Mutations in a minibinder against a DUF4198 domain-containing protein

The target was a bacterial DUF4198 domain-containing protein.

Target sequence: MRRPHMLAFILTLGLMGSALAQGGRVETIGPLTASSVPEAIRKALEPRGYRVLQADGRVICEVWFREAVPLQAGKAAEPDVVYAGLEESTFVGVIVFPQPTTDYRGQAIKAGAYTLRYALHPADGNHMGIAPNRDFLLLVPAELDREATARYSFEELVKLSARSAGTNHPAGLSLRSAEGYTTIPIVVELASRYTLLVAPVKTTAGGELRLALIVKGVAEL

Starting binder sequence: MSAETPRQRERRRLRERYVREFTEMMEKMTDEELDELSNSLPPIDYEPDDILLAVYNRVRRERAARA

A model of the two together, with the target as the first chain:
């Protein structure tokens, strides 16, 4: 009769040990309060957010995911695409940087709030670019992105995202495989240069994605 | 053990070649020429241009650190 409680205690201890071993950490926080984020975007977010901290306690970012992301049915597996069920331009969430940072390509990004929209590096025979897979979240200044259900062509999304860097080049964060991360949310350091957040993201069909996002770090060249 | 597939290895070798070639080219350019190069590129959406922008950003950061 009480066997489930014993298993729950074991799982709890495992979670604590894993979090302590990795240097960085994630805290659960309340609803987004940044005033630059349009009302329609705020209302589309899960009220629970994630604060990502470095080992020394500095806050790297705060992330709120969309309360449910739509997925395409009948997706085909592709070897260089991890999140094939996400349609390009899908609104995924909001990230807030308390201090200036960089995107994955090393472009300077001002402190502030940005929407995160799914994009794929074009498949032109060299589809990986400077990342191991084609999946990215493009940053868009939150004040320019007014509706969670909006869709953009690739060209439109790139132009919006370029406003994040103050250049004609889009600002992006690399998405990675969540394979092998069984206890989430979690923050890990990859290759001594990337801060990876792995978090659950609900889907409209009642399922859940495990989404792994490099929130800080510049591509190794 | 190595987890790299033959396709991943070929792409890594190609990326390494472009990084080397773009770095050698850019190290011969002035800051003004570098910025003009970056500004002349269309929005980056395929591998050679993506790599070129990343190398540009690295070269500019390294130069700023030496100033």
């Amino acid at each position: 009769m009480r066997r489930p409680h014993m298993l729950a205690f074991i799982l709890t201890l495992g979670l604590m040990g894993s979090a302590l071993a990795q240097g960085g950490r994630v805290e659960t926080i309340g609803p987004l309060t940044a005033s630059s984020v349009p009302e329609a975007i705020r209302k589309a977010l899960e009220p629970r957010g994630y604060r990502v901290l470095q080992a020394d306690g500095r806050v790297i970012c705060e992330v709120w995911f969309r309360e449910a992301v739509p997925l395409q049915a009948g997706k085909a597996a592709e070897p260089d695409v991890v999140y094939a069920g996400l349609e390009e331009s899908t609104f995924v969430g909001v990230i807030v940087f308390p201090q200036p940072t960089t995107d994955y390509r090393g472009q300077a990004i001002k402190a502030g709030a940005y929407t995160l929209r799914y994009a794929l590096h074009p498949a032109d025979g060299n589809h990986m670019g400077i990342a191991p897979n084609r999946d990215f979240l493009l940053l868009v200044p939150a004040e320019l992105d007014r509706e969670a259900t909006a869709r953009y062509s690739f060209e439109e999304l790139v132009k919006l995202s370029a406003r994040s860097a103050g250049t004609n080049h889009p600002a992006g964060l690399s998405l990675r495989s969540a394979e092998g991360y069984t206890t989430i949310p979690i923050v890990v350091e990859l290759a001594s240069r990337y801060t990876l957040l792995v978090a659950p993201v609900k889907t409209t069909a009642g399922g859940e994605l495990r989404l792994a996002l490099i929130v800080k770090g510049v591509a190794e060249l | 053990m190595s987890a790299e597939t033959p396709r991943q290895r070929e792409r890594r070798r190609l990326r390494e070649r472009y990084v080397r070639e773009f770095t050698e080219m850019m190290e011969k350019m002035t800051d003004e020429e570098l910025d003009e190069l970056s500004n002349s590129l269309p929005p980056i959406d395929y591998e050679p241009d993506d790599i070129l922008l990343a190398v540009y950003n690295r070269v500019r950061r390294e130069r700023a650190a030496r100033a």

All structures were predicted, and every change in binding was computed from them rather than measured.

Step 1. The binder's helix 3 was mutated from R to K at position 61. Predicted affinity fell, so the starting design remained the parent, the best design so far. R61 had hydrogen-bonded to the backbone of target G106. The lysine variant could not be placed reliably on the target, which left the cause uncertain.

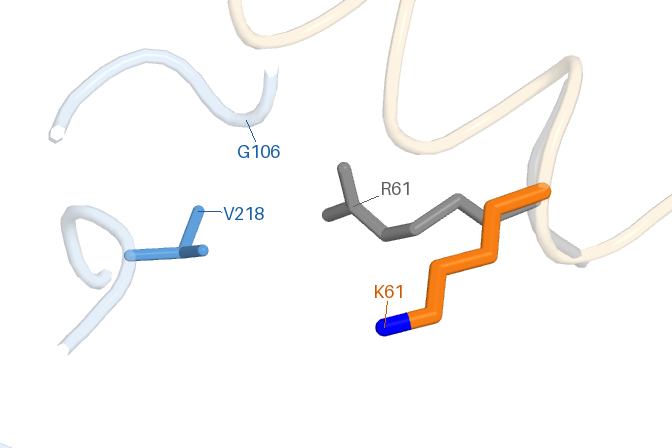
R to K at position 61 near target G106 and V218, overlaid on the parent's pose, with the old side chain gray, the new one orange and target residues blue. Each close-up shows one of several predicted models, with close polar atoms joined by dashes; a bond that most other predictions lack is treated as absent in the text.

Step 2. The binder's loop between helices 2 and 3 was mutated from E to G at position 47. Predicted affinity rose sharply, and this variant became the parent. E47 had rested against target N126 and G129, whereas glycine only grazed that region. Nearby, binder P43 gained a backbone hydrogen bond to target H169, and binder I44 and D50 gained packing against target F154 and G129, respectively. Glycine's small size and flexible backbone probably let its neighbours settle more closely.

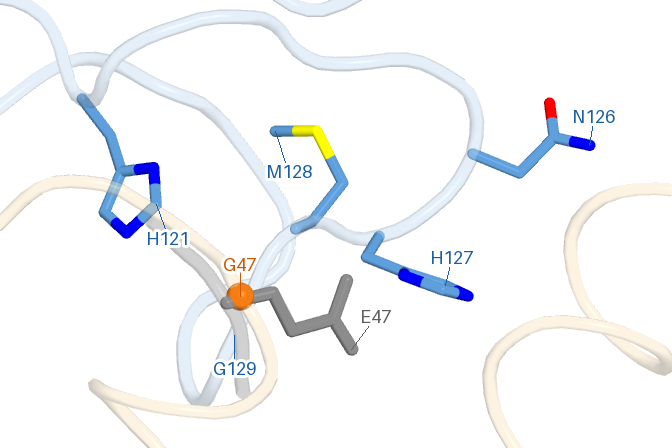
E to G at position 47, with target N126, H127, M128 and G129.

Step 3. Helix 1 was mutated from V to L at position 19. The modelled interface deteriorated greatly, and valine was kept. Both residues packed against target L221, but binder Y46 lost contact with target D124. The longer leucine may have shifted how the binder sat, although its own contacts did not explain so large a loss.

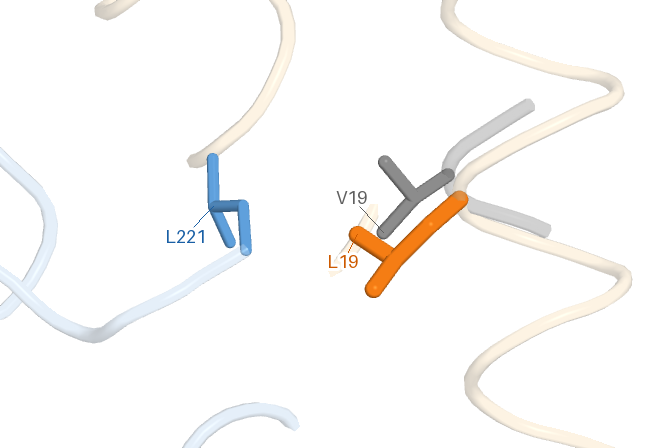
V to L at position 19, beside target L221.

Step 4. The mutation A to T at position 54, in helix 3, was predicted to be neutral, and the parent stood. Alanine lay against target I130 and L221. Threonine kept that packing and reached target R105, while binder V55 met target L221. The site apparently had room for a larger side chain without rewarding it.

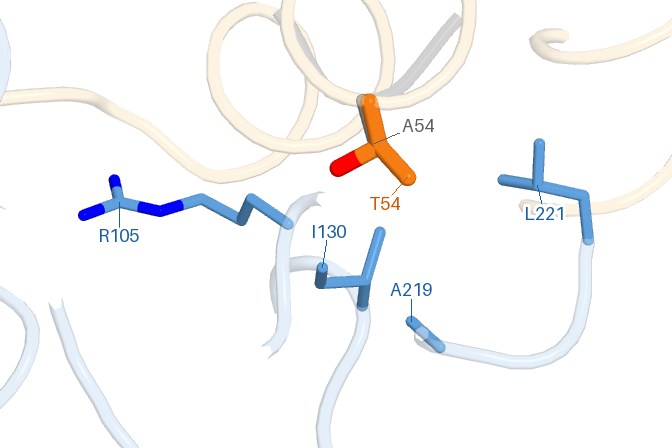
A to T at position 54, among target R105, I130, A219 and L221.

Step 5. Two mutations came together: D to S at position 45 in the loop, and L to A at position 52 in helix 3. The modelled interface improved, and both passed into the new parent. Residue 45 only brushed the target around H121 before and after, and residue 52 made no lasting contact in either form. Binder Y46, however, gained a hydrogen bond to target D80 and packing against target H121 and H127. Binder R7 and R11 lost their salt bridges to D80, and binder D50 its packing against target I130. A better-seated tyrosine may have outweighed those losses, but neither mutation could be credited alone.

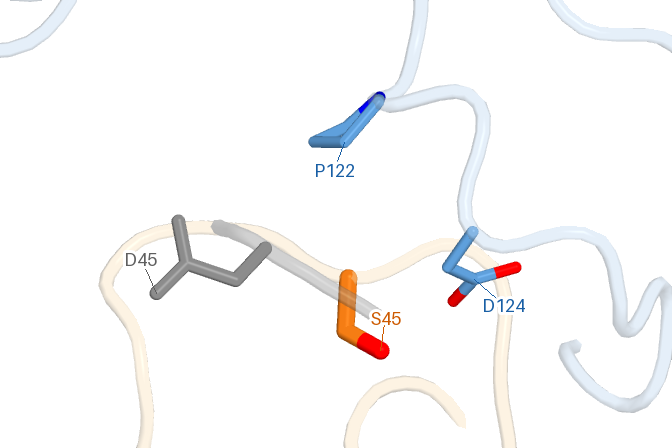
D to S at position 45, with target P122 and D124.

Step 6. Helix 3 was mutated from D to P at position 50. Predicted affinity fell steeply, and the parent was retained. D50 had formed a salt bridge with target R105, hydrogen-bonded to the backbone of target I130 and packed against target G129. Proline kept only the packing, and hydrogen bonds from binder S38 and P42 to target H169 also disappeared. Proline has neither a charge nor a backbone NH, so lost polar pairing and altered local geometry were both plausible causes.

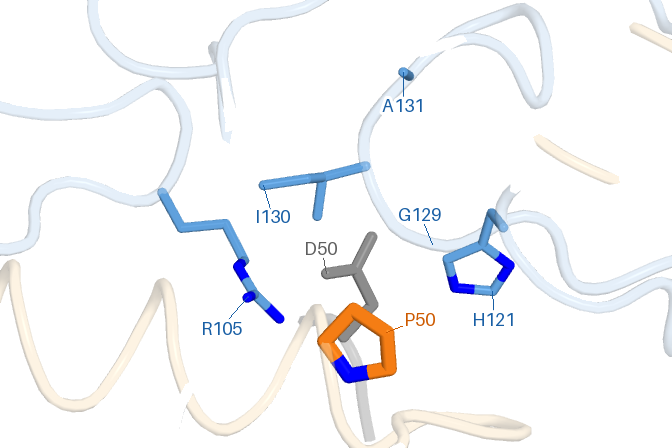
D to P at position 50, with target R105, G129 and I130.

Step 7. Y to L at position 46 in the loop was combined with A to E at position 64 in helix 3. The pair was predicted to be deleterious and was dropped. Y46 had packed against target H121, H127, A131, N133 and R134, with hydrogen bonds to D80, H127 and the R134 backbone. Its own backbone had paired with that of target M128 and G129. Leucine merely lay against target P122 and D124. Residue 64 had no persistent contact either way, so losing the tyrosine was the likelier cause, though it was not tested alone.

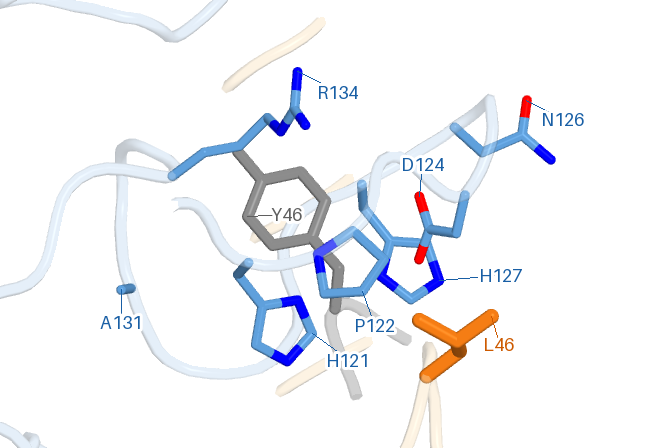
Y to L at position 46, with target H121, P122, D124, H127 and R134.

Step 8. With R to A at position 61, predicted affinity was essentially unchanged, and the parent stayed. Alanine gave up the arginine's hydrogen bond and packing at target G106. That contact therefore seemed dispensable in this parent, and its loss alone was an unlikely explanation for the lysine result in step 1.

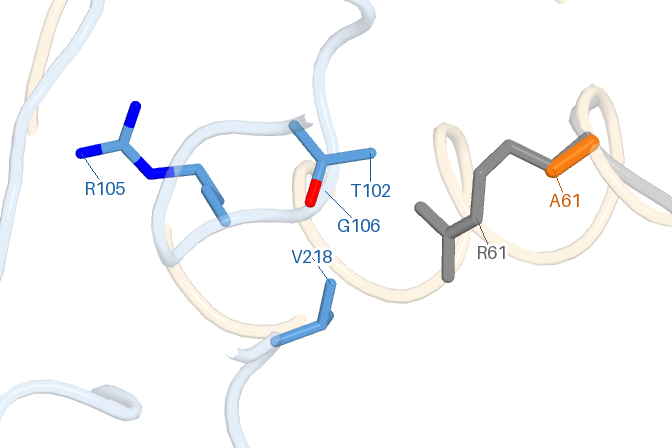
R to A at position 61, near target T102, R105, G106 and V218.

Step 9. L to F at position 41 in the loop accompanied D to L at position 50. The modelled interface deteriorated severely, and neither mutation was kept. L41 had only skimmed target H169, whereas D50 had paired with target R105. The variant had no dependable predicted placement, so its contacts could not be read. Leucine cannot form a salt bridge, which suggested one cause, but the bulkier phenylalanine may also have contributed.

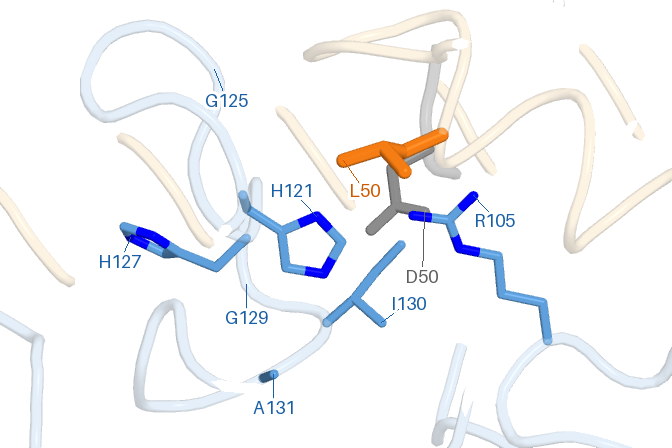
D to L at position 50, with target R105, H121 and I130.

Step 10. R to N at position 11 in helix 1 was paired with D to E at position 50. Predicted affinity fell a long way, leaving the parent in place. R11 had hydrogen-bonded to target H127 and packed against H127 and M128; asparagine instead bonded to the backbone of target N126. Glutamate preserved the salt bridge to target R105 but exchanged the hydrogen bond to the target's I130 backbone for one to H121. Keeping the negative charge was thus not enough in this pair, although the loss could have come from either mutation.

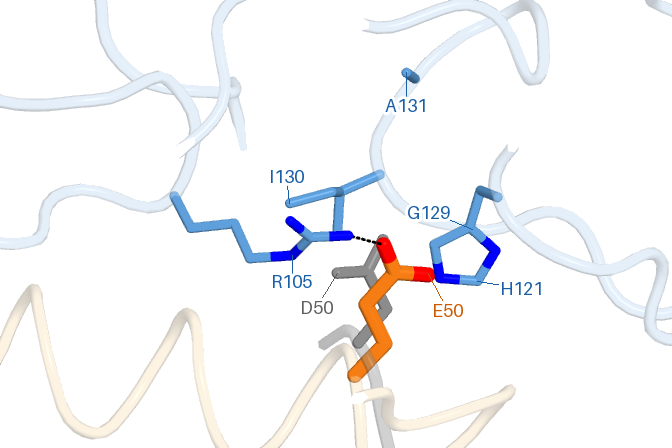
D to E at position 50, with target R105, H121 and I130.

Step 11. The mutation D to I at position 50 was predicted to be strongly deleterious and was discarded. Isoleucine packed against target H127 and I130, but made neither the salt bridge to R105 nor the hydrogen bond to the I130 backbone. Binder I44 also lost its packing against target H121 and F136. New contacts elsewhere did not compensate, suggesting that this site needed aspartate's polar interactions more than hydrophobic bulk.

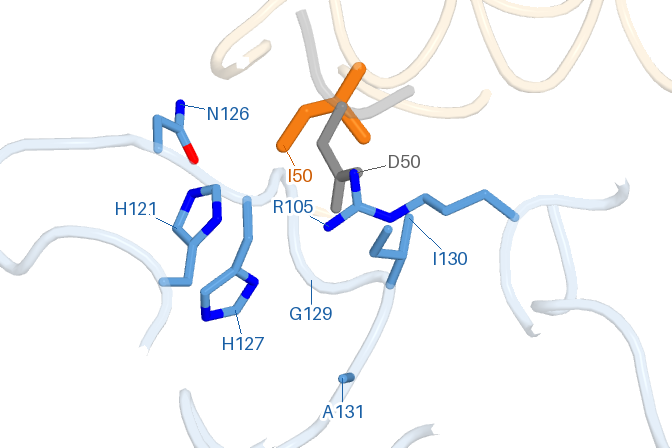
D to I at position 50, with target R105, H127 and I130.

Step 12. Helix 3 was mutated from A to L at position 54. The modelled interface neither improved nor deteriorated appreciably, so alanine remained. Leucine kept the packing against target I130 and L221 and extended it to R105 and A219. Meanwhile, binder I44 lost contact with target H121 and F136, and binder Y46 lost its hydrogen bond to target D80. The local gains may have been offset in the loop.

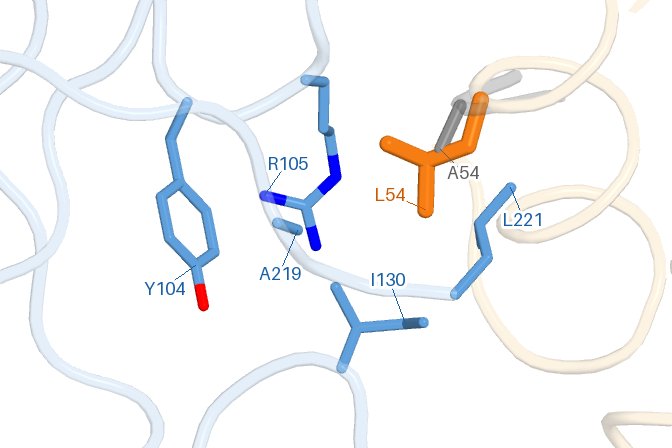
A to L at position 54, among target R105, I130, A219 and L221.

Step 13. After L to M at position 14, in helix 1, predicted affinity held about level, and the parent was kept. Both side chains packed against target M128. They are hydrophobic and similar in size, which probably made them interchangeable here.

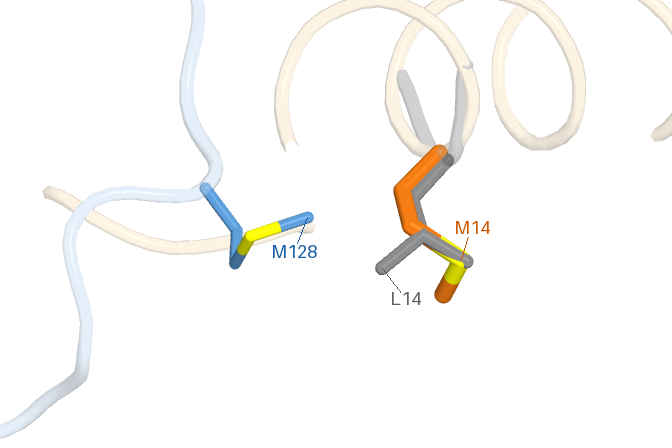
L to M at position 14, beside target M128.

Step 14. The loop received I to L at position 44 and Y to L at position 46. Predicted affinity fell, and neither was carried forward. L44 retained the isoleucine's packing against target H121, F154 and P170 but lost F136. L46 touched target H121, P122 and D124 without any of the tyrosine's hydrogen bonds. The resemblance to step 7 pointed toward position 46, although a second mutation again prevented a firm assignment.

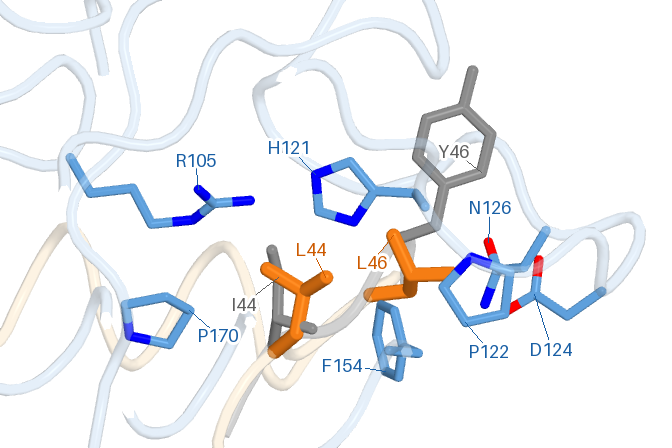
I to L at position 44 and Y to L at position 46, with target H121, P122, D124, F154 and P170.

Step 15. The loop was mutated from S to A at position 45. The modelled interface deteriorated markedly, and serine stayed. Serine had scarcely met target H121, while alanine made a backbone hydrogen bond to it. Elsewhere, binder R11 regained its salt bridge to target D80, but binder L14, S38 and I44 lost interactions with target M128, H169 and H121, respectively. The local contacts did not explain the result; the serine hydroxyl may have helped to shape the loop.

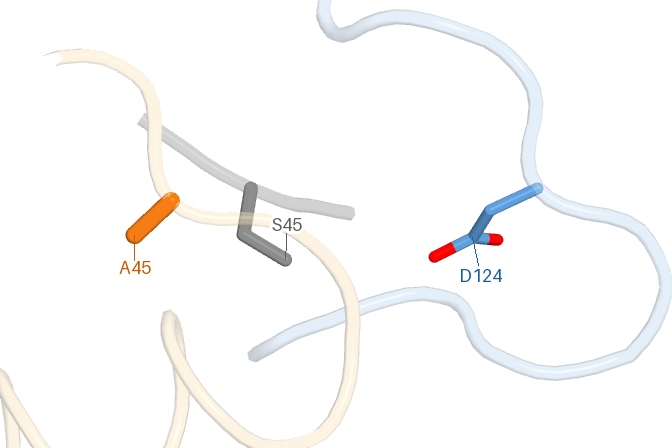
S to A at position 45, near target D124.

Step 16. The loop mutation Y to W at position 46 was predicted to be neutral, and tyrosine was retained. Tryptophan preserved the packing against target H121, H127, N133 and R134 and the backbone pairing with M128 and G129. It lay against target D80 instead of hydrogen-bonding to it. A large aromatic ring therefore seemed to matter more than the tyrosine hydroxyl.

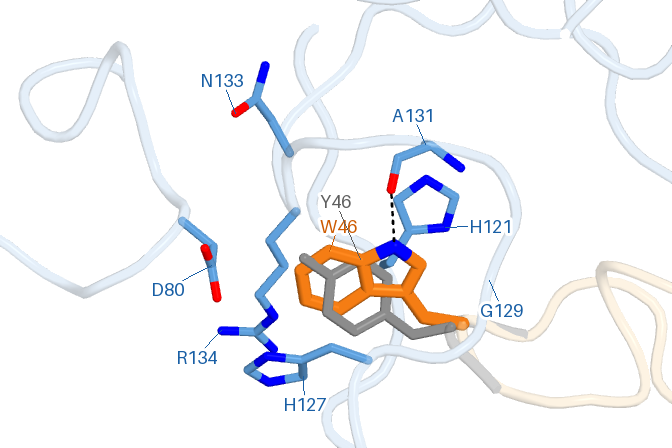
Y to W at position 46, with target D80, H121, H127, N133 and R134.

The best design overall came from step 5 and carried D to S at position 45, E to G at position 47 and L to A at position 52. Its interface was modelled with confidence, and its predicted affinity was far above that of the starting design.

Final binder sequence: MSAETPRQRERRRLRERYVREFTEMMEKMTDEELDELSNSLPPISYGPDDIALAVYNRVRRERAARA

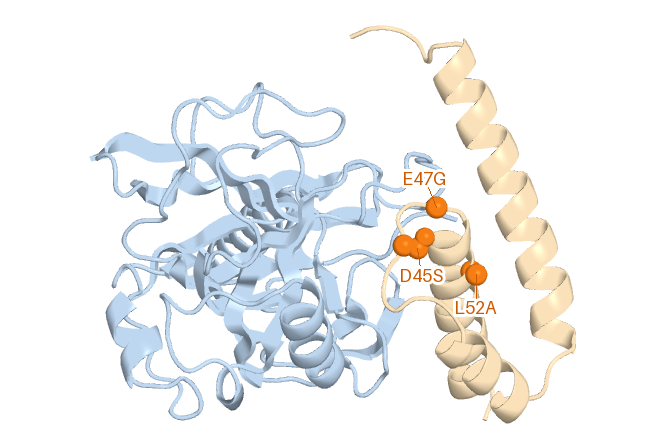
The final complex, with the target pale blue, the binder pale orange and side chains that differ from the start as orange spheres.

Against this target, the predictions favored an interface carried by the binder's loop and the start of helix 3. Binder I44 supplied hydrophobic packing against target H121, F136, F154 and P170, and a large aromatic residue at position 46 lay against target H127 and its neighbours. Serine at position 45 and glycine at position 47 were preferred on either side of that ring, probably for the loop shape they allowed. Position 50 favored aspartate, paired with target R105 and the I130 backbone, and position 19 favored the compact valine beside target L221.

The predictions tolerated methionine at binder position 14, threonine or leucine at 54 and alanine at 61, without gain. They argued against replacing D50, and against leucine at 19, alanine at 45, glutamate at 47 and lysine at 61. Leucine at 46 also looked best avoided, although it was only tested alongside other mutations.